Engineer: The target is arsenate reductase from Rhodanobacteraceae, possibly a single domain of it, and the binder is an antibody Fv.

Target sequence: MAEAAVLYGLAGTDACRKACAWLDRFGHAYRFVDTQRERPAPEALKAWAQAAGGWDALADRSGRAWKGLLPQRRNPESDPEWTLLIREHPGVLRQPLAVLADGTLLLGFTGGQYEKRFGKGRATA

Starting design: VH: EVQLVQSGAEVKKPGDSLKISCKGSGYTFTSYLLGWVRQKPGKGLEWMGIINPGNGDTRYSPSSLGQVSISVDKSISTAYLQWSSLKASDTAMYYCAREGPFDSDYDDSDYKDYWGQGTLVTVSS VL: QSVLTQPPSVSAAPGQKVTISCSGSNSNIDLFGASWYQQLPETAPKLLIYESSKRASGIPDRFSGSKSGTSATLGITGLQTGDEADYYCGTLGDDPRTYVFGTGTKVTVL

Folding the sequences together gives this model.
């Protein structure tokens, strides 16, 4: 496979810019999908929630997008409610969301997390 | 302990070719990016370029692109900086420097944690 | 290519404090932080500060770093004659696969 990871998020956010800059700097192959321009399909969101251990793992409740929701939208109780919420408001997703070649998800960006998974001096095998 | 040991001083004429070296020890050579930094007489530090020793990927500063070549021989943990035709303006001290690891979850800029002793290159007619 | 501007020189008497600014023309210091290097006369540079405020191993706590907006600052308290050197900041370039050093600051101990 030519690409090691696919990153999802809003292209203009600091976390997404930092993650892409980190991967570029250390020579790792990846593809970035701007969730504002290409909303994740409901089946992809559901699969990510299952891989992450639940919808609560995917949501960034500390972010501006979450805090800007109407109160009645902050308590989704089903898969359809969650997928609709995230598709309407992609900024509520913990981002960048990286899907690695082995199906592992990385939620958010830190240099330590990416160094552990990708390494600094080596492309992902 | 991490060490970067560079080849000795060089006295050359314009038009000569030259290849200088930087040997790393005390760490896994292919796991860290390695860069070259130039310092012309009486001037500041100028970043020239970087190589990923694991996959051979390089990046150059605009002023170095097409003027010099960075390479590695990972079997002997050695990086090289090479000119096909030296100019008098290439007179400088040349340092190799290793990228440091991250020690926290917050991602700041990369930094050069270990430096070679320098190789003085003098180009004069 | 972006430029990291530093004052050309600063000076102070032993025991005093100096600060050195590093001003970027873009947001890279804000986003990516900065590092600081010391170059003693006729020696290779060495790392002082990484990730804007963290001291490298063996660096005394009278060296400190911080950032604010697009600028970074190195502070040296308890200035000693052995601190007389050139100091450079550094951060990611416009292309994140590249790097940029500051213009350099000579510290003179009076």
């Amino acid at each position: 496979m030519a690409e090691a990871a696919v990153l999802y998020g809003l292209a203009g956010t600091d976390a997404c810019r930092k993650a892409c800059a980190w991967l570029d700097r250390f020579g790792h192959a990846y593809r970035f999908v701007d969730t504002q321009r290409e909303r994740p399909a409901p089946e992809a969101l559901k699969a990510w929630a299952q891989a992450a251990g639940g919808w609560d793992a995917l949501a960034d409740r500390s972010g501006r997008a979450w805090k800007g929701l109407l109160p009645q939208r902050r308590n989704p109780e089903s898969d359809p409610e969650w997928t609709l919420l995230i598709r309407e408001h992609p900024g509520v997703l913990r981002q960048p969301l990286a899907v690695l070649a082995d199906g592992t998800l990385l939620l958010g960006f830190t240099g330590g997390q990416y160094e552990k998974r990708f390494g600094k001096g080596r492309a992902t095998a | 302990e991490v060490q970067l040991v560079q080849s000795g001083a060089e006295v050359k004429k314009p038009g000569d070719s030259l290849k200088i070296s930087c040997k790393g020890s005390g760490y896994t050579f292919t796991s860290y990016l390695l860069g070259w930094v130039r310092q012309k007489p009486g001037k500041g530090l100028e970043w020239m370029g970087i190589i990923n020793p694991g996959n051979g990927d390089t990046r150059y500063s605009p002023s170095s692109l097409g003027q010099v070549s960075i390479s590695v021989d990972k079997s002997i943990s050695t990086a090289y900086l090479q000119w096909s035709s030296l100019k008098a303006s290439d007179t400088a001290m040349y340092y190799c420097a290793r990228e440091g690891p991250f020690d926290s979850d917050y991602d700041d800029s990369d930094y050069k944690d270990y430096w070679g002793q320098g190789t003085l290159v003098t180009v004069s007619s | 290519q972006s430029v990291l501007t530093q004052p050309p020189s600063v000076s102070a008497a032993p025991g005093q404090k100096v600060t050195i600014s590093c001003s970027g023309s873009n947001s890279n210091i804000d986003l990516f932080g900065a590092s600081w290097y010391q170059q003693l006369p006729e020696t290779a540079p060495k790392l002082l500060i990484y990730e804007s405020s963290k001291r490298a191993s063996g660096i005394p706590d009278r060296f400190s770093g911080s950032k604010s907006g697009t600028s970074a600052t190195l502070g040296i308290t308890g200035l000693q004659t052995g601190d007389e050197a050139d100091y450079y900041c550094g951060t990611l370039g416009d292309d994140p696969r590249t790097y940029v050093f500051g213009t350099g600051t000579k510290v003179t101990v009076l």

What is the site like?

Analyst: It centres on a helical stretch where A21, W22 and F26 offer nonpolar surface among charged residues such as K18, D24 and R25, with F109 and K120 in nearby loops. Target residues carry no prefix, H: and L: mark the heavy and light chains, and numbering is sequential along each. All structures and binding effects here are predictions and may be mistaken.

Engineer: By your best estimate, do P to D at position H:101, D to E at H:107 and R to K at L:97 together strengthen, weaken or preserve binding?

Analyst: They weaken it, by this estimate. Originally H:P101 grazes K120, H:D107 rests against F109, and L:R97 lies along D24 and R25. The mutant has no reliable pose, so no single substitution can be blamed. The starting design remains the running best.

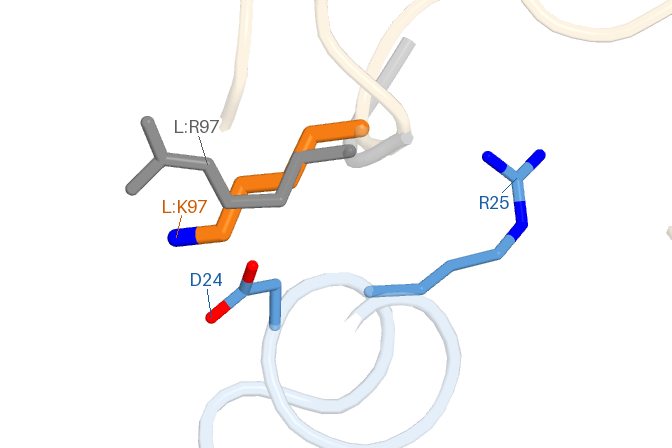
R to K at L:97 beside D24 and R25, with the old side chain gray, the new one orange and target residues blue. Here and below, any dashes link polar atoms that lie close in one sampled model; the text follows the consensus of the predictions, so the two can differ.

Engineer: Any binding benefit from Y to R at position H:106 with F to Y at L:32?

Analyst: None; the pair is a predicted liability. H:Y106 brushes K18, while L:F32 covers K18 and A21. Arginine might repel that lysine, but the mutant cannot be placed with confidence.

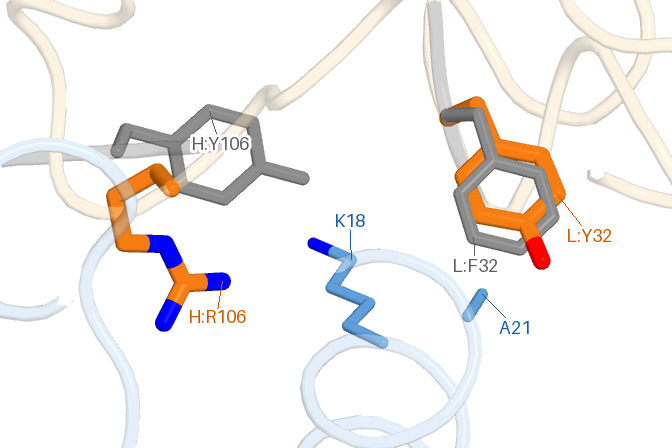
F to Y at L:32 and Y to R at H:106, with K18 and A21.

Engineer: Should I prioritize Y to G at position H:32 with F to L at H:102?

Analyst: Yes, predicted binding rises, and this becomes the running best. H:G32 grazes K120, where tyrosine had no stable contact, and H:D105 gains a hydrogen bond to the G112 backbone. Yet H:L102 loses the ring's packing against W22, F26, G111, E115 and K120, and the H:D110 salt bridge to R25 disappears. The contacts do not readily explain the gain.

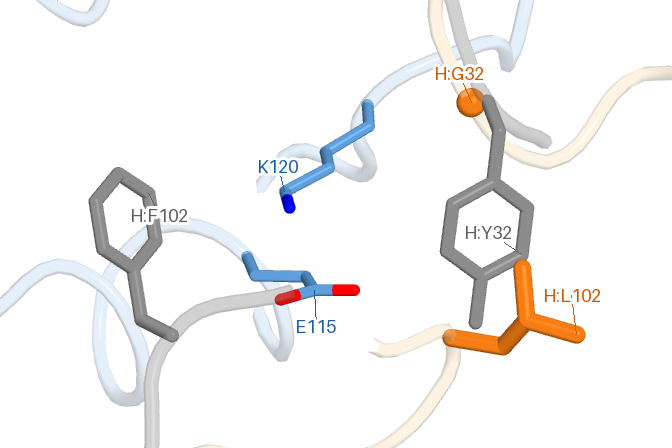
F to L at H:102 and Y to G at H:32 near E115 and K120, with the old binder laid onto the new pose.

Engineer: Is binding enhanced by L to F at position H:102 with R to K at L:97?

Analyst: Yes, enhanced in the prediction, and both carry forward. Where leucine made no lasting contact, the restored ring meets A21, W22 and R25, while L:K97 only skims D24 and R25. Burying the ring may outweigh the loss of hydrogen bonds from H:N52 to K120 and H:D105 to G112, though neither substitution is isolated.

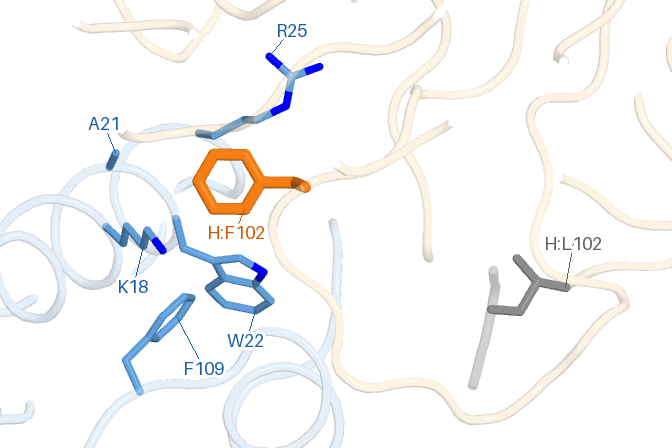
L to F at H:102 near A21, W22 and R25, with the old binder laid onto the new pose.

Engineer: Does F to Y at position H:102 improve binding, or is it a liability?

Analyst: It's a large predicted liability, leaving no trustworthy pose. Phenylalanine sits against A21, W22 and R25, where an added hydroxyl may lack room or a hydrogen-bonding partner.

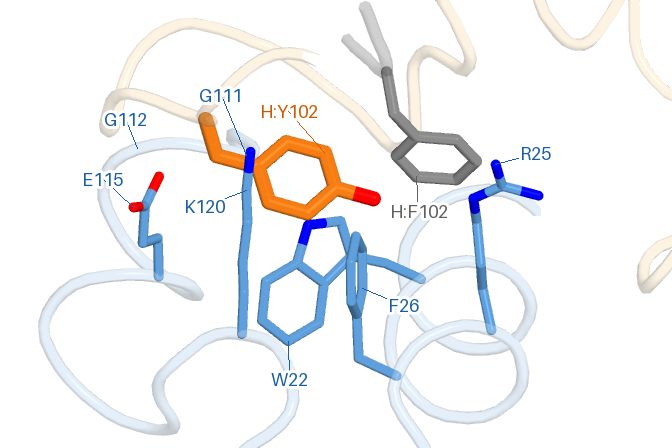
F to Y at H:102 near W22, R25 and F26, with the mutant laid onto the earlier pose.

Engineer: Characterise the binding outcome of L to I at position L:31.

Analyst: Impaired binding, as modelled. Leucine spans D14, R17 and K18, whereas isoleucine reaches only the first two, perhaps because it branches closer to the backbone. L:F32 picks up K18, but H:D105 leaves T110. The running best stands.

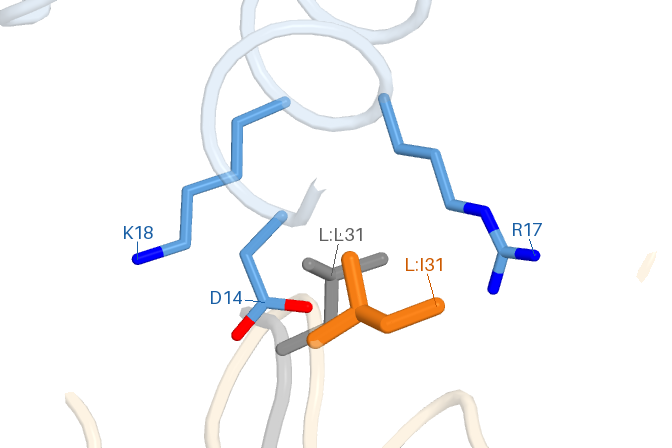
L to I at L:31, with D14, R17 and K18.

Engineer: Would you estimate that Y to S at position H:106 strengthens, weakens or preserves binding?

Analyst: Strengthens, by this estimate, so serine stays. It has no steady contact, giving up tyrosine's packing against G112 and hydrogen bond to E115, but H:N52 regains its bond to the K120 backbone. A smaller residue may let the heavy-chain loops settle better.

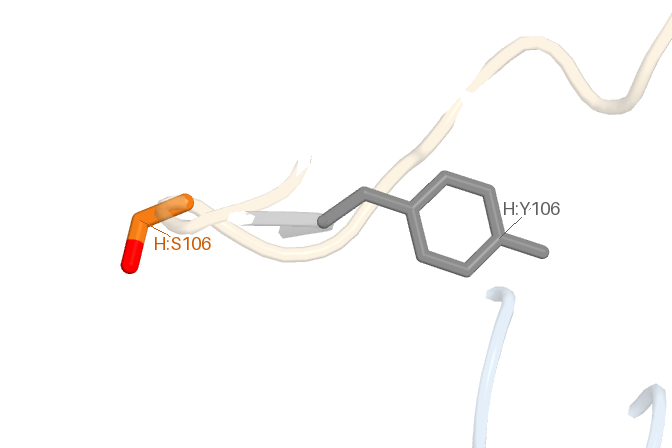
Y to S at H:106, with the old binder laid onto the new pose and no target residue close enough to draw.

Engineer: Any benefit from D to M at position H:108, S to G at H:109 and D to G at L:30?

Analyst: Yes, a predicted benefit, and all three join the running best. None of the old residues held a contact. Now H:M108 nestles against A21, W22 and F109, while H:G109 brushes R25 and L:G30 brushes D14. The pose shifts: H:S106 bonds backbone to backbone with G111, and H:D107 forms a salt bridge with K18. Meanwhile H:L33 leaves R25, H:F102 leaves W22 and H:D103 leaves F109. Flexible, nonpolar methionine plausibly suits that patch, but the credit belongs to the set.

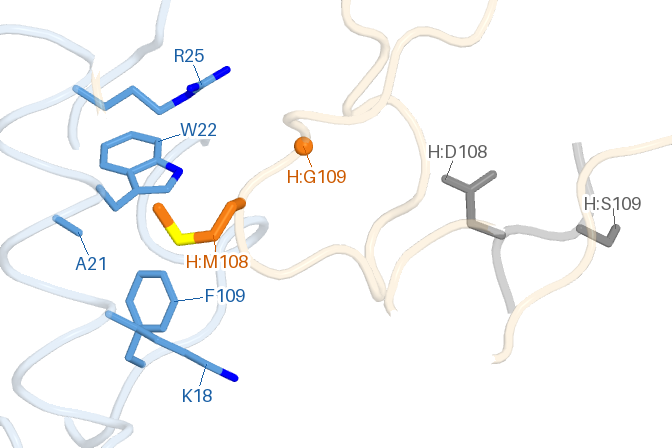
D to M at H:108 and S to G at H:109 near A21, W22, R25 and F109, with the old binder laid onto the new pose.

Engineer: Should I prioritize G to Y at position H:32, L to W at H:33 and D to E at H:107 together?

Analyst: No, predicted binding falls sharply. H:Y32 reaches R122, tryptophan replaces leucine against F26, and H:E107 loses the K18 salt bridge. The binder shifts, gaining hydrogen bonds from H:R59 to the D24 and R25 backbones, but H:N52 and H:P101 release K120, and L:P96 loses its backbone bond to R25.

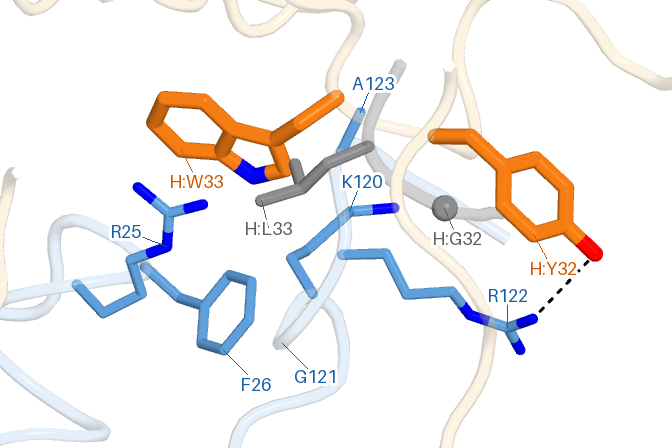
L to W at H:33 and G to Y at H:32, with F26, K120 and R122.

Engineer: Is binding enhanced by S to L at position H:31, L to F at H:33 and L to N at L:92?

Analyst: No, it is predicted to be greatly diminished. In the running best, H:L33 leans on F26, H:S31 grazes K120 and L:L92 grazes R25. Extra bulk may crowd CDR-H1, but there is no dependable pose to show it.

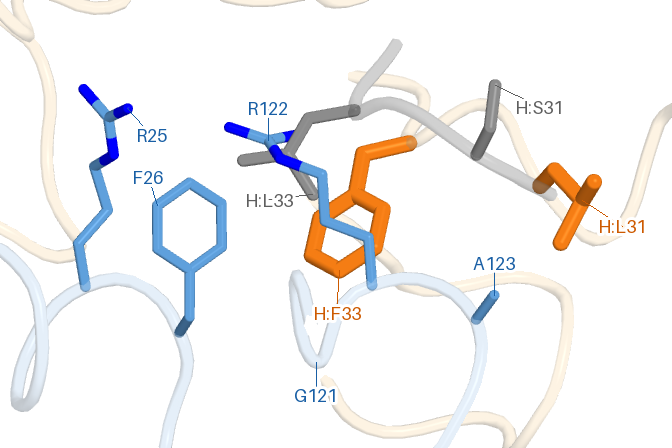
L to F at H:33 and S to L at H:31, with R25, F26 and R122.

Engineer: Does L to W at position H:33 with D to E at H:107 improve binding, or is it a liability?

Analyst: It's a computed liability. The F26 packing and K18 salt bridge persist, and tryptophan adds a hydrogen bond to the K120 backbone. R25 loses L:K97 but gains H:R59 and L:L92. These contacts leave the decline unexplained.

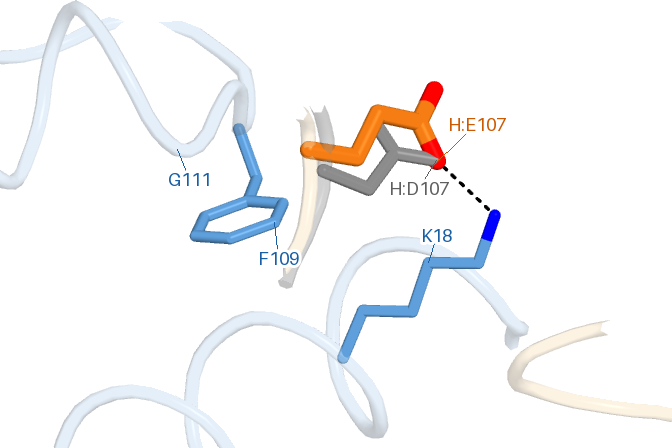
D to E at H:107, with K18, F109 and G111.

Engineer: Characterise the outcome of L to W at position H:33 alone.

Analyst: Impaired binding is predicted. Either residue meets F26, but with tryptophan H:N52 and H:P101 lose K120, and L:K97 loses R25. H:F102 and L:L92 take up those respective partners, apparently without compensating. The larger ring may displace its neighbours.

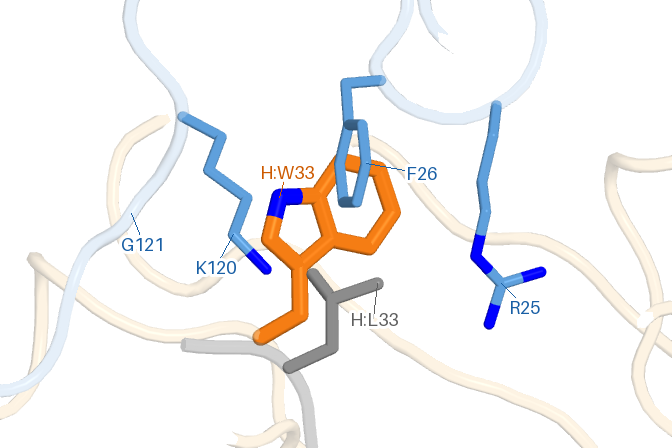
L to W at H:33, with R25, F26 and K120.

Engineer: What is your estimate for D to E at position H:107 alone: stronger, weaker or preserved binding?

Analyst: Roughly preserved, by this estimate, so the running best keeps aspartate. Both acids pair with K18, suggesting either length serves. H:F102 gains W22, F26 and G111, while H:P101 loses K120.

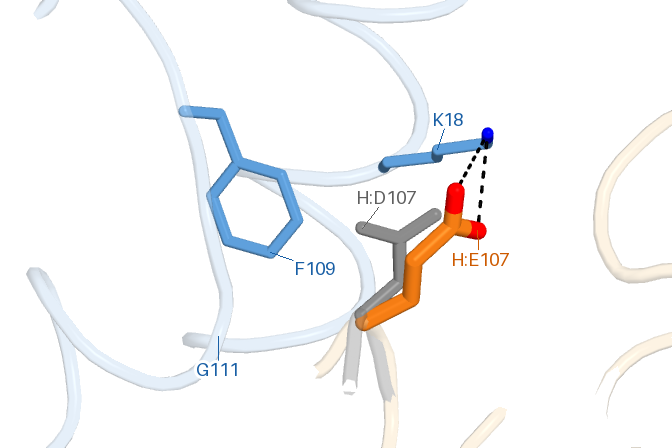
D to E at H:107 beside K18, F109 and G111.

Engineer: Any benefit from G to Y at position H:32 with L to W at H:33?

Analyst: None; it's a large predicted liability. Tyrosine, like glycine, holds no stable contact, and tryptophan still meets F26. The pose shifts, and despite new contacts such as H:R59 with R25, H:N52 and H:P101 lose K120, and L:P96 loses its bond to R25. This fares worse than tryptophan alone, suggesting that bulk at H:32 compounds the harm.

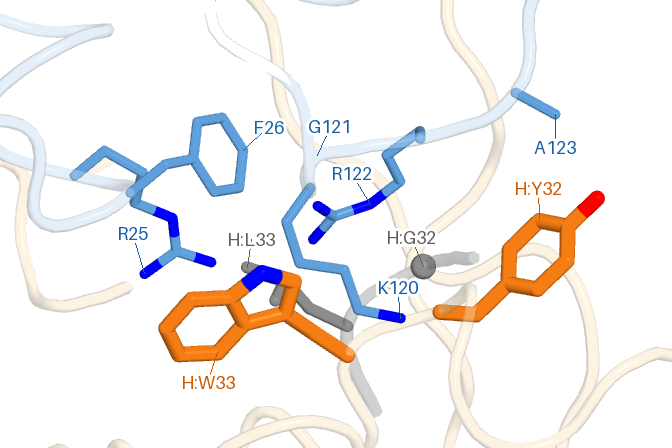
L to W at H:33 and G to Y at H:32, with R25, F26 and K120.

Engineer: Which design is best overall?

Analyst: The one carrying H:G32, H:S106, H:M108, H:G109, L:G30 and L:K97. Its predicted binding is far better than the starting design's, with moderate confidence in the interface.

Its sequence: VH: EVQLVQSGAEVKKPGDSLKISCKGSGYTFTSGLLGWVRQKPGKGLEWMGIINPGNGDTRYSPSSLGQVSISVDKSISTAYLQWSSLKASDTAMYYCAREGPFDSDSDMGDYKDYWGQGTLVTVSS VL: QSVLTQPPSVSAAPGQKVTISCSGSNSNIGLFGASWYQQLPETAPKLLIYESSKRASGIPDRFSGSKSGTSATLGITGLQTGDEADYYCGTLGDDPKTYVFGTGTKVTVL

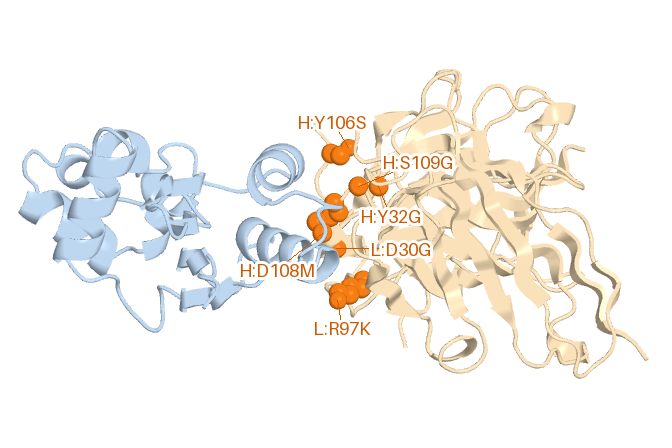
The whole final complex, with the target pale blue, the binder pale orange and side chains that differ from the start as orange spheres.

Engineer: What does this target want from a binder?

Analyst: The predictions favor nonpolar packing flanked by complementary charge. Methionine at H:108 covers A21, W22 and F109, leucine at H:33 meets F26, leucine at L:31 spans D14, R17 and K18, and L:F32 and L:P96 share A21. Acids at H:99 and H:107 pair with R25 and K18 respectively, L:K97 lies along D24 and R25, and H:N52 and H:P101 hold K120. The predictions also favor small residues at H:32 and H:106. They argue against tyrosine at H:102, isoleucine at L:31 and tryptophan at H:33, especially beside tyrosine at H:32.